Scientist: The target is a co-chaperone DjlA N-terminal domain-containing protein from Parvibaculaceae.

Target sequence: MIDALKQLLGGGSDLPDETTVAVGLLLEVIRMDDDYDAAERTAVARTLSRRFGMSESDASRMVVEATAKPRTTYDDNQLLKSVNQHFSPEQKTALLEMLWEIALADGELHRFENHAILAIANKLGMGQAELNATQATAKARLAA

Starting binder: NSDEEEEKELIMAELFQDVIRSVIAIALAAAGVPGFPPEIASDYVADGVKSYKELRKRLKKLR

Co-folded model of the target and the binder:
């Protein structure tokens, strides 16, 4: 589950599946949510530990480290070109599933969120049926 | 009031693009894409989510 963090710390080509990317994303979202206080962050670290099989101390460290990182800006076209060059179809599917989970996290899907995700799917060469399946998968995960 | 909601939606759309950019950068870093430094990916996410949360905070206040 922390293979995404292993990539960030020392590099490696053996990236785990969509679950590891989802954990990294959830950590970034948690880090950026100003509404969480310290007790809520501890509870989230325990949830991450149980759900993704990492120790509570590792989960807590990841939450702390995610809030300390410096900032930079990147070009959209370079990012999507890299995804097209390096992601498998399964990895592209996992990426879209995570984008849907973020968009649906507050219980509403805004039109602009839908349009943004559609635009990315088109640039990744995904068909409508594939895209609809990623949305359905994300909804099912949020309901569980 | 519908004019306010339309302006909020446009601002939210721009900030959501920043969130998407950050998400993609993290996914690329997690995938170990050569030439894409992981620490820079986190900056994308931090900027995008901070902007998105500030707008969400304003929207909550108006409701």
């Amino acid at each position: 589950m922390i293979d995404a963090l292993k990539q960030l710390l020392g590099g490696g080509s053996d990236l785990p599946d969509e679950t590891t990317v989802a954990v990294g994303l959830l950590l970034e979202v948690i880090r950026m949510d100003d509404d969480y206080d310290a007790a809520e962050r501890t509870a989230v670290a325990r949830t991450l530990s149980r759900r993704f099989g990492m120790s509570e101390s590792d989960a807590s460290r990841m939450v702390v480290e995610a809030t300390a990182k410096p900032r930079t800006t990147y070009d959209d076209n370079q990012l999507l070109k890299s995804v097209n060059q390096h992601f498998s179809p399964e990895q592209k599917t996992a990426l879209l599933e995570m984008l849907w989970e973020i968009a649906l996290a507050d219980g509403e899907l805004h039109r602009f969120e839908n349009h943004a995700i559609l635009a990315i799917a088109n640039k990744l060469g995904m068909g409508q049926a594939e895209l609809n399946a990623t949305q359905a998968t994300a909804k099912a995960r949020l309901a569980a | 009031n519908s004019d306010e909601e339309e302006e909020k939606e446009l601002i939210m759309a721009e900030l959501f693009q920043d969130v998407i950019r950050s998400v993609i950068a993290i996914a690329l870093a997690a995938a170990g894409v050569p030439g894409f430094p992981p620490e820079i990916a986190s900056d994308y996410v931090a900027d995008g989510v901070k902007s998105y949360k500030e707008l969400r905070k304003r929207l909550k206040k108006l409701r």

Colleague: Every structure here, and every verdict on whether binding rises, falls or holds, is computed rather than measured.

Scientist: What do the binder substitutions I24V and A30P do to binding?

Colleague: They weaken it, by prediction. I24 rests against target L79 and L95, while A30 has no stable partner. The variant can't be placed reliably. Valine may underfill the site, or proline may disrupt the first helix.

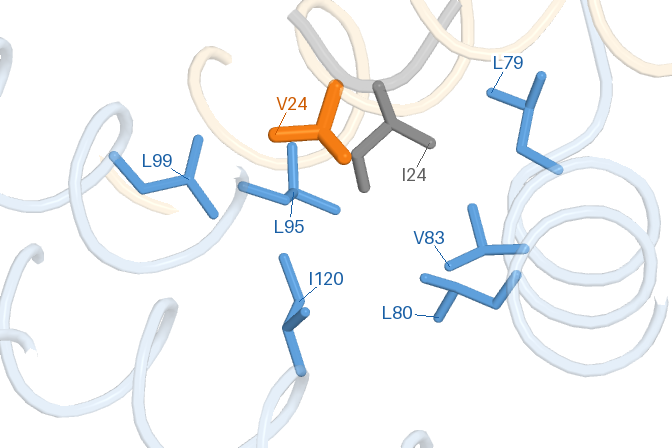
I24V, overlaid on the earlier pose near target L79 and L95, with the old side chain gray, the new orange and target residues blue. In every panel, a dashed line is a polar contact in that particular model; a bond that most other predictions lack is treated as absent in the text.

Scientist: Do V33N and P38W leave the target bound more firmly than the baseline does?

Colleague: No, just as firmly in the model, so the baseline stays. The binder sits differently: loop position 33 trades target H86 for a graze of E18, and position 38 finds no lasting partner before or after.

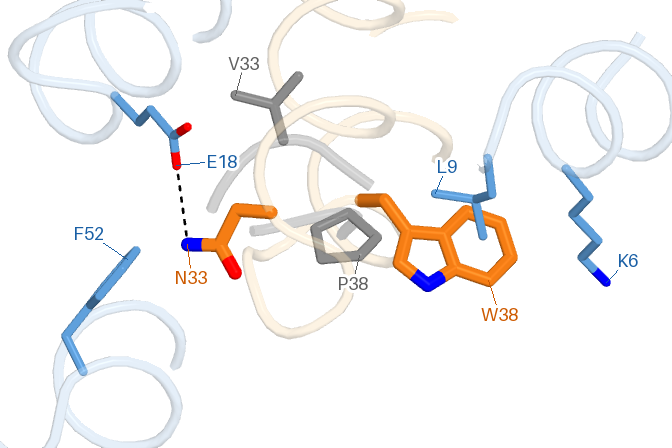
V33N and P38W near target K6, L9, E18 and F52.

Scientist: Would the A27L and V49I variant outcompete the baseline?

Colleague: Plausibly not; they're predicted to be evenly matched, and neither substitution is kept. As the binder shifts, position 27 moves from target F87 to M98, and position 49 from M32 to I102, apparently exchanging comparable hydrophobic contacts.

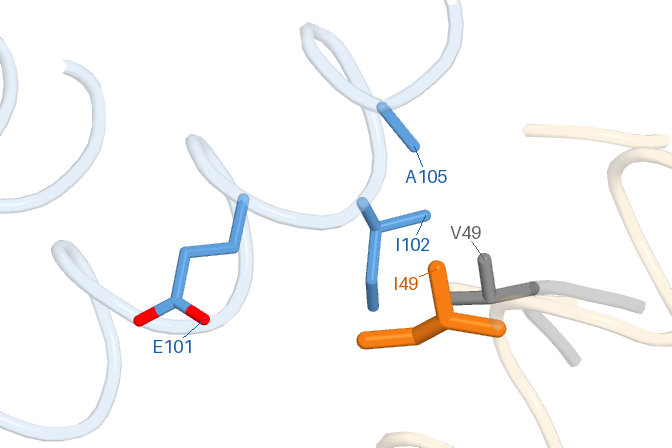
V49I near target E101, I102 and A105.

Scientist: Is binding impaired by V19K and A29S?

Colleague: Not at all; predicted binding improves, and this becomes the baseline. Lysine keeps valine's contact with target I102, while position 29 stays unengaged. The pose shifts, letting binder A30 reach target L9 and binder D47 hydrogen-bond to T72. That repositioning may explain the gain.

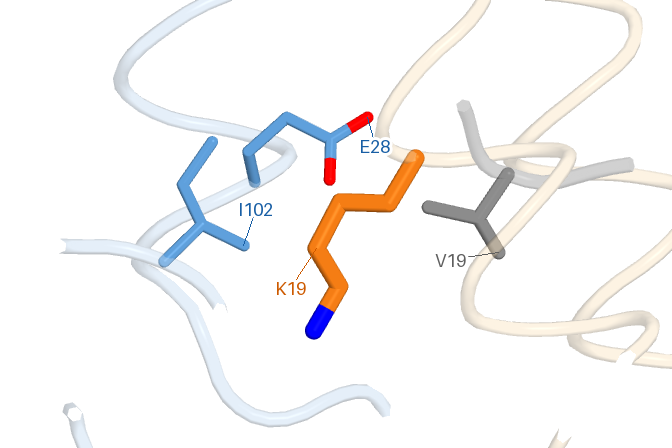
V19K with target E28 and I102.

Scientist: What about Q17R together with R21W?

Colleague: Predicted binding weakens. Position 17 loses its faint touch on target A116. Tryptophan hydrogen-bonds to target D76 and adds L80 and I120, but gives up arginine's salt bridge to D76. That charge pair may matter more than extra bulk.

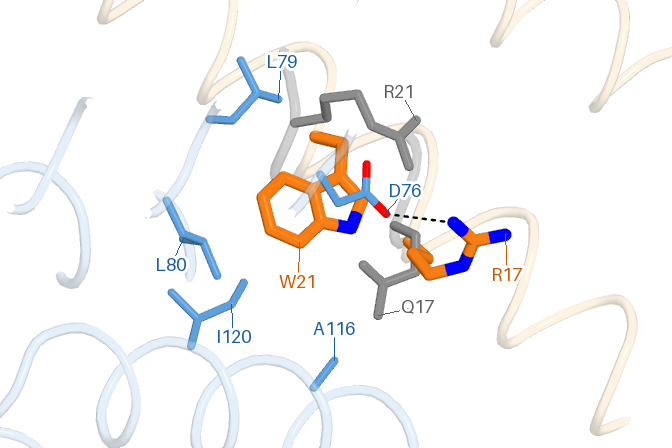
R21W and Q17R with target D76, L79, L80, A116 and I120.

Scientist: I'm curious whether A25V and A46M give a firmer hold.

Colleague: No, a looser one in the model. V25 meets target Y74 and L79, where alanine only brushed L79, and position 46 swaps a graze of A66 for one of E18. However, the binder shifts, its Y44 leaving L79 and its D47 losing the hydrogen bonds to T72.

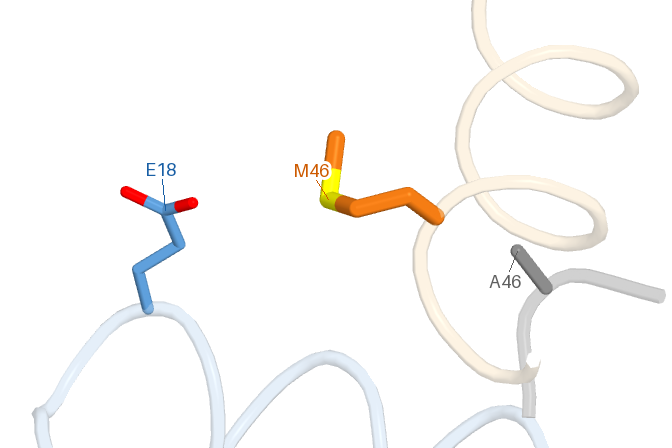
A46M near target E18.

Scientist: Would A27M, Y52F and R56H beat the baseline?

Colleague: They're predicted to lose. M27 adds target L5, L95 and M98 to F87, and F52 adds R31 to M32. But H56 only leans on target M32, whereas arginine formed salt bridges with D33 and D34. Losing those, plus several contacts near the binder's loop, may outweigh the additions.

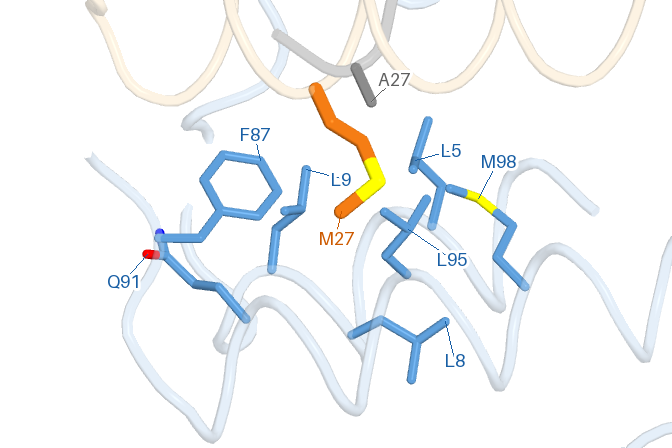
A27M among target L5, F87, L95 and M98.

Scientist: Do L28F and V33Y impair binding?

Colleague: Yes, severely by prediction. L28 nestles among target L79, S82, V83 and F87, with V33 against H86 and F87. The variant has no dependable placement, perhaps because two aromatic rings overcrowd this patch.

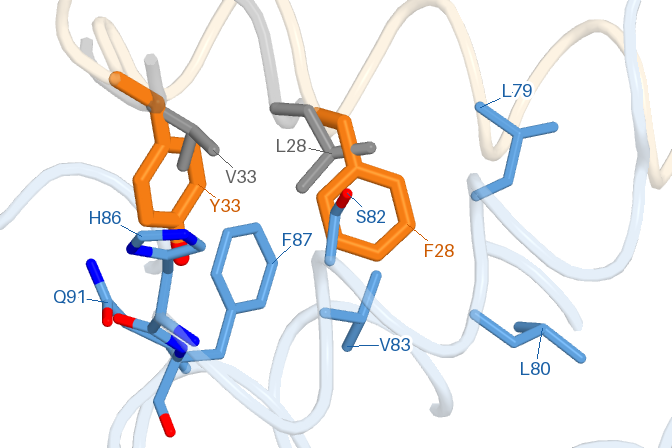
L28F and V33Y overlaid on the earlier pose near target L79, V83, H86 and F87.

Scientist: What do I20V, R21A and Y52F do?

Colleague: They lower predicted binding and leave the pose uncertain. In the baseline, I20 meets target L99 and I120, R21 pairs with D76, and Y52 lies on M32. Trimming hydrophobic bulk and removing a salt bridge are both plausible causes.

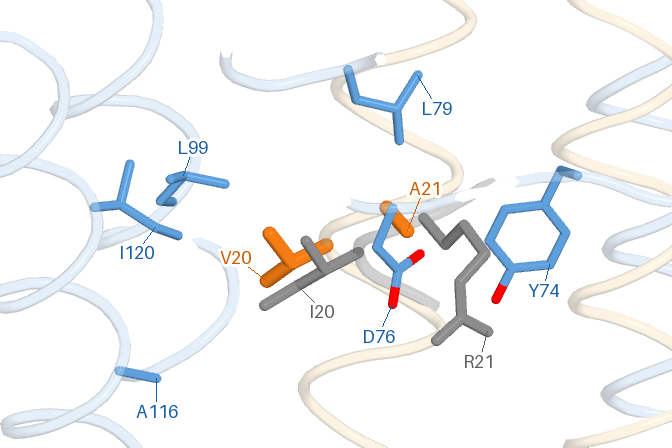
R21A and I20V with target D76, L79, L99 and I120.

Scientist: Is the target held more firmly with F16P, L28V and K50R?

Colleague: No, far less firmly in the model, with no trustworthy pose. F16 fills a site formed by target A103, F112, E113, A116 and I117; proline removes that ring and may break the helix. Valine also shortens position 28 in the V83 patch. K50 only skims target T67 and K69, making it a less likely cause.

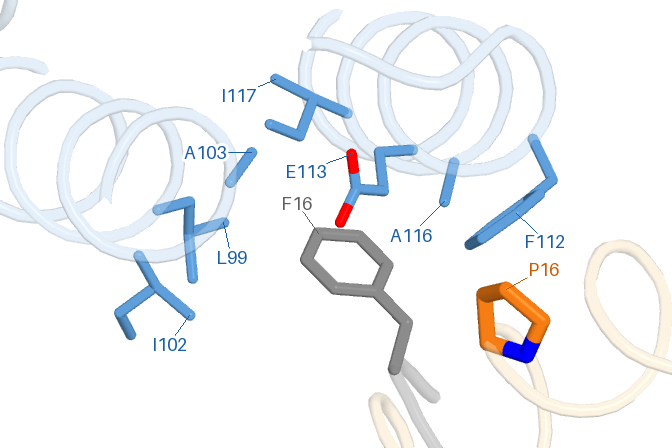
F16P overlaid on the earlier pose near target A103, F112, A116 and I117.

Scientist: Would L15M with Y52N outcompete the baseline?

Colleague: Plausibly yes; it's predicted to bind better and becomes the baseline. M15 reaches target D33, where leucine had no partner, and N52 keeps tyrosine's contact with M32. Binder K19 also gains target V29 and M32, and binder I26 gains L25, suggesting a closer fit around that region.

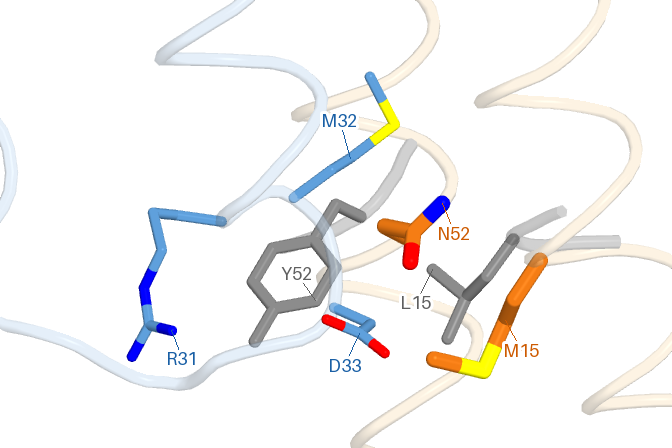
Y52N and L15M with target R31, M32 and D33.

Scientist: Is binding hurt by E39A, A46N and R56E?

Colleague: Yes, it's predicted to suffer. Positions 39 and 46 lose only glancing contacts. R56, though, hydrogen-bonds to the backbone of target D33 and D34 and pairs with D35. Glutamate does none of this, and that acidic loop probably repels it.

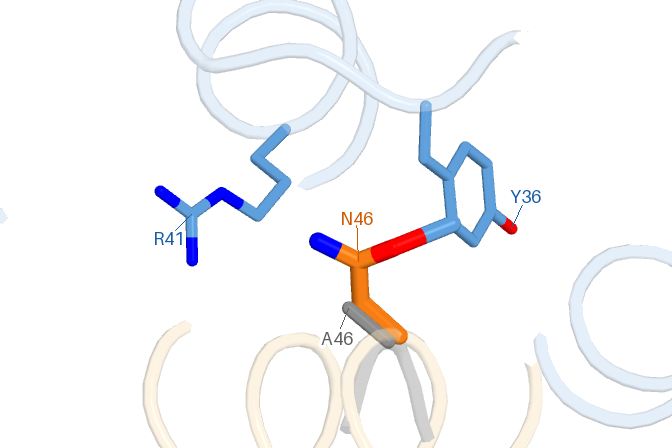
A46N near target Y36 and R41.

Scientist: What happens with A25P, Y44I and A46K?

Colleague: Predicted binding falls sharply. P25 presses on target L79, which alanine only brushed, but proline can distort a helix. Position 44 keeps target Y74 while exchanging L79 for T72, and position 46 remains marginal. Binder I20, R21 and V23 each lose a contact, consistent with a disturbed first helix.

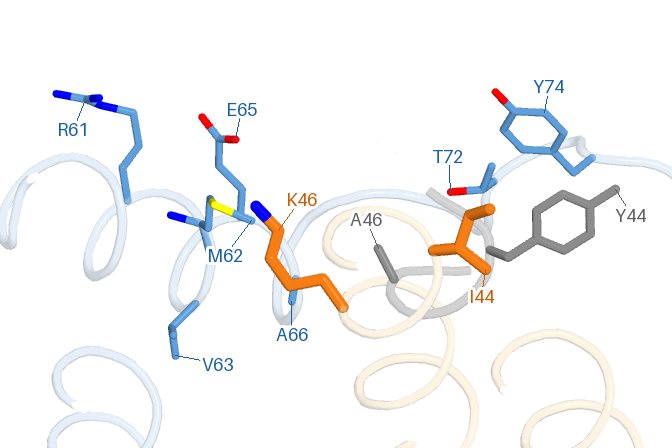
Y44I and A46K with target V63, A66, T72 and Y74.

Scientist: Do M15L and N52D tighten the hold?

Colleague: No, the modelled hold loosens. Position 15 lets go of target D33, and position 52 of M32. Binder K19 loses V29, M32 and its salt bridge to D33. Methionine's reach may be missed, or aspartate may be unwelcome near the acidic loop.

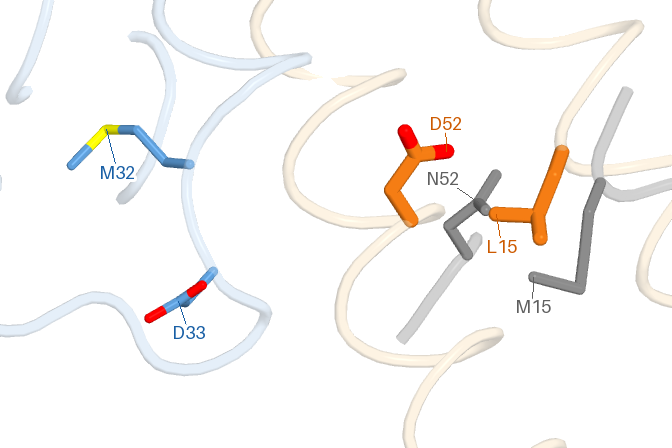
N52D and M15L with target M32 and D33.

Scientist: Would K19W, E39R and D47N win against the baseline?

Colleague: They're predicted to lose heavily. W19 keeps target I102 but trades V29, M32 and the D33 salt bridge for M1, L5 and L27. N47 loses aspartate's hydrogen bonds to target T72, and position 39 stays peripheral. The binder shifts, possibly to accommodate tryptophan.

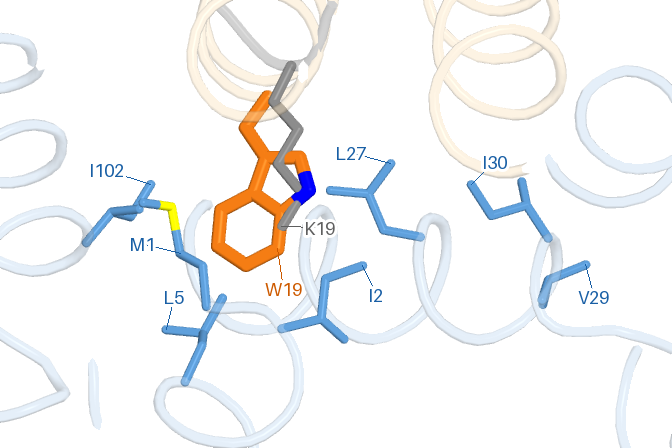
K19W with target M1, L5, L27, V29 and I102.

Scientist: Is binding impaired by V23T, A31F and K50E?

Colleague: No, it's predicted to improve, and all three enter the baseline. A31 touched only target F87; phenylalanine adds L5, L8, L9 and Q91. T23 keeps L99 and I102 while trading M98 for L26, and position 50 hardly engages either way. Filling the leucine-rich patch is an appealing explanation, though F31 isn't tested alone.

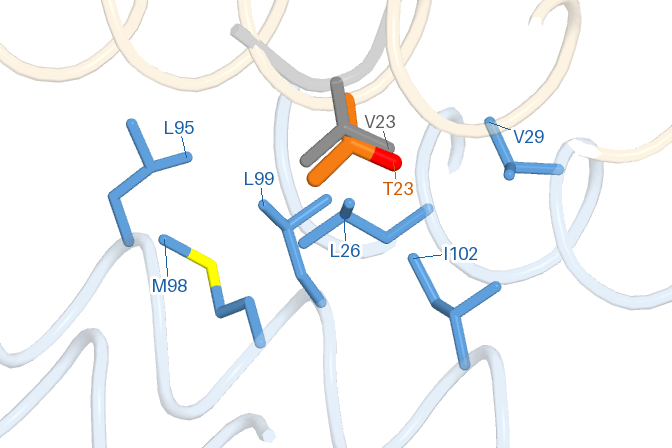
V23T among target L26, M98, L99 and I102.

Scientist: What do A13S, Q17M and V49K do to binding?

Colleague: They weaken it, by prediction. Position 13 still meets target F112, and position 17 still grazes D76 and A116. Position 49 goes from brushing target M32 to a salt bridge with E28, but binder R56 loses its hold on D34, which may offset that.

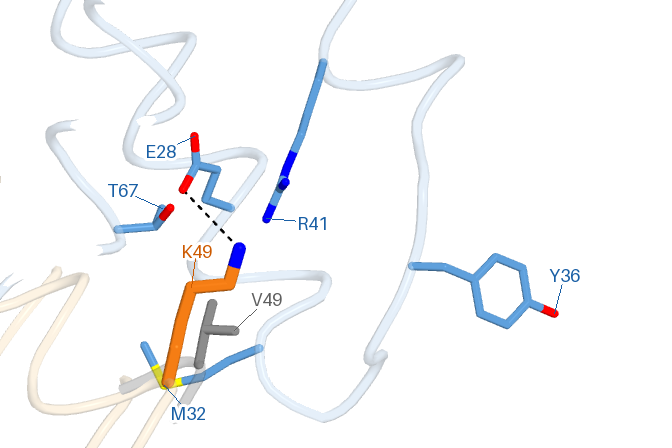
V49K with target E28, M32 and Y36.

Scientist: Do M12L, F36Y and V49K bind the target more firmly?

Colleague: No, less firmly in the model. Position 12 keeps target F112. Y36 retains L79 and S82, adding a hydrogen bond to S82, and K49 again pairs with E28. Binder R56 loses its hydrogen bond to target M32's backbone, but the contacts don't clearly explain the decline.

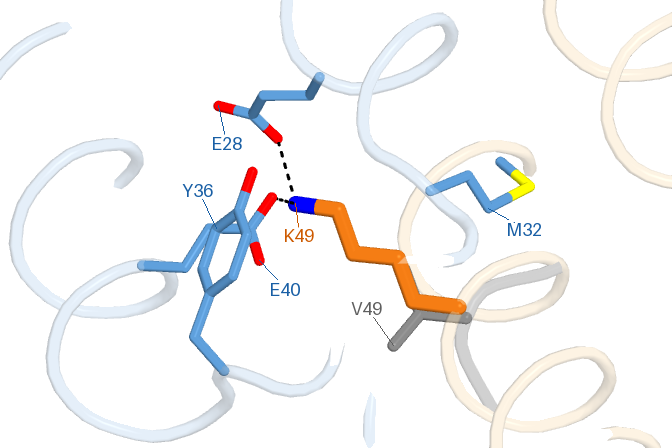
V49K with target E28, M32, Y36 and E40.

Scientist: Would just F36Y and V49K outcompete the baseline?

Colleague: They're also predicted to lose, so the decline doesn't require M12L. The bonds to target S82 and E28 recur, while binder R56 loses its hydrogen bond to D34's backbone. Each K49 variant costs R56 something, which suggests interference, although K49 never appears alone.

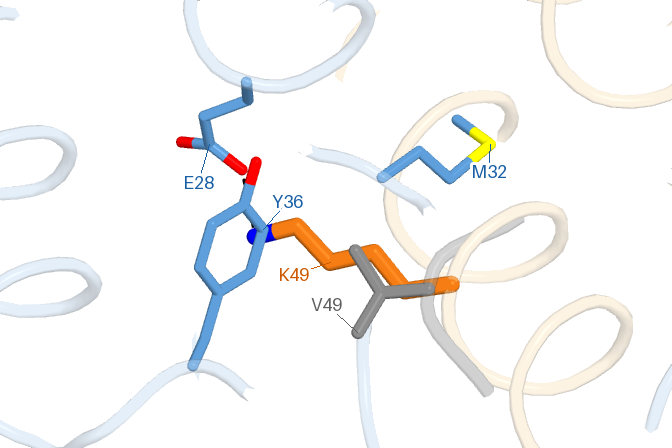
V49K beside target E28, M32 and Y36.

Scientist: Which design is best overall?

Colleague: The one carrying V19K, A29S, L15M, Y52N, V23T, A31F and K50E. It's predicted to bind far better than the start, with a confidently modelled interface.

Final binder: NSDEEEEKELIMAEMFQDKIRSTIAIALSAFGVPGFPPEIASDYVADGVESNKELRKRLKKLR

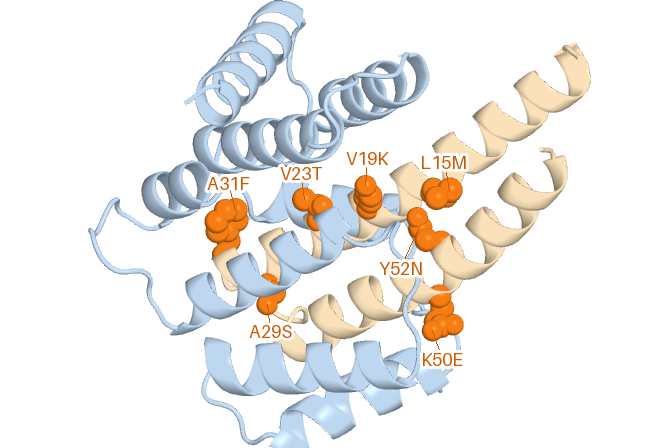
The final complex, with the target pale blue, the binder pale orange and changed side chains as orange spheres.

Scientist: So what does this target want from a binder?

Colleague: The predictions favor an unbroken first helix with a mostly hydrophobic face: aromatic F16 by target F112, aliphatic I20, I24 and L28 along L99, L95 and V83, and aromatic F31 against L5, L8 and L9. Small T23 fits beside target I102, while binder V33, F36 and Y44 cover the patch around H86, L79 and Y74.

They also favor positive charges facing the target's aspartates: K19 at D33, R21 at D76 and R56 at the D33 to D35 loop. Binder M15 and neutral N52 flank that loop, and acidic D47 pairs with target R71.

Because substitutions come in groups, individual blame is tentative. Still, the predictions argue against prolines in the first helix, shrinking its hydrophobic anchors, enlarging positions 28 and 33 together, removing those positive charges, and placing acids at 52 or 56. Even a new salt bridge, as with K49, is no guarantee of better predicted binding.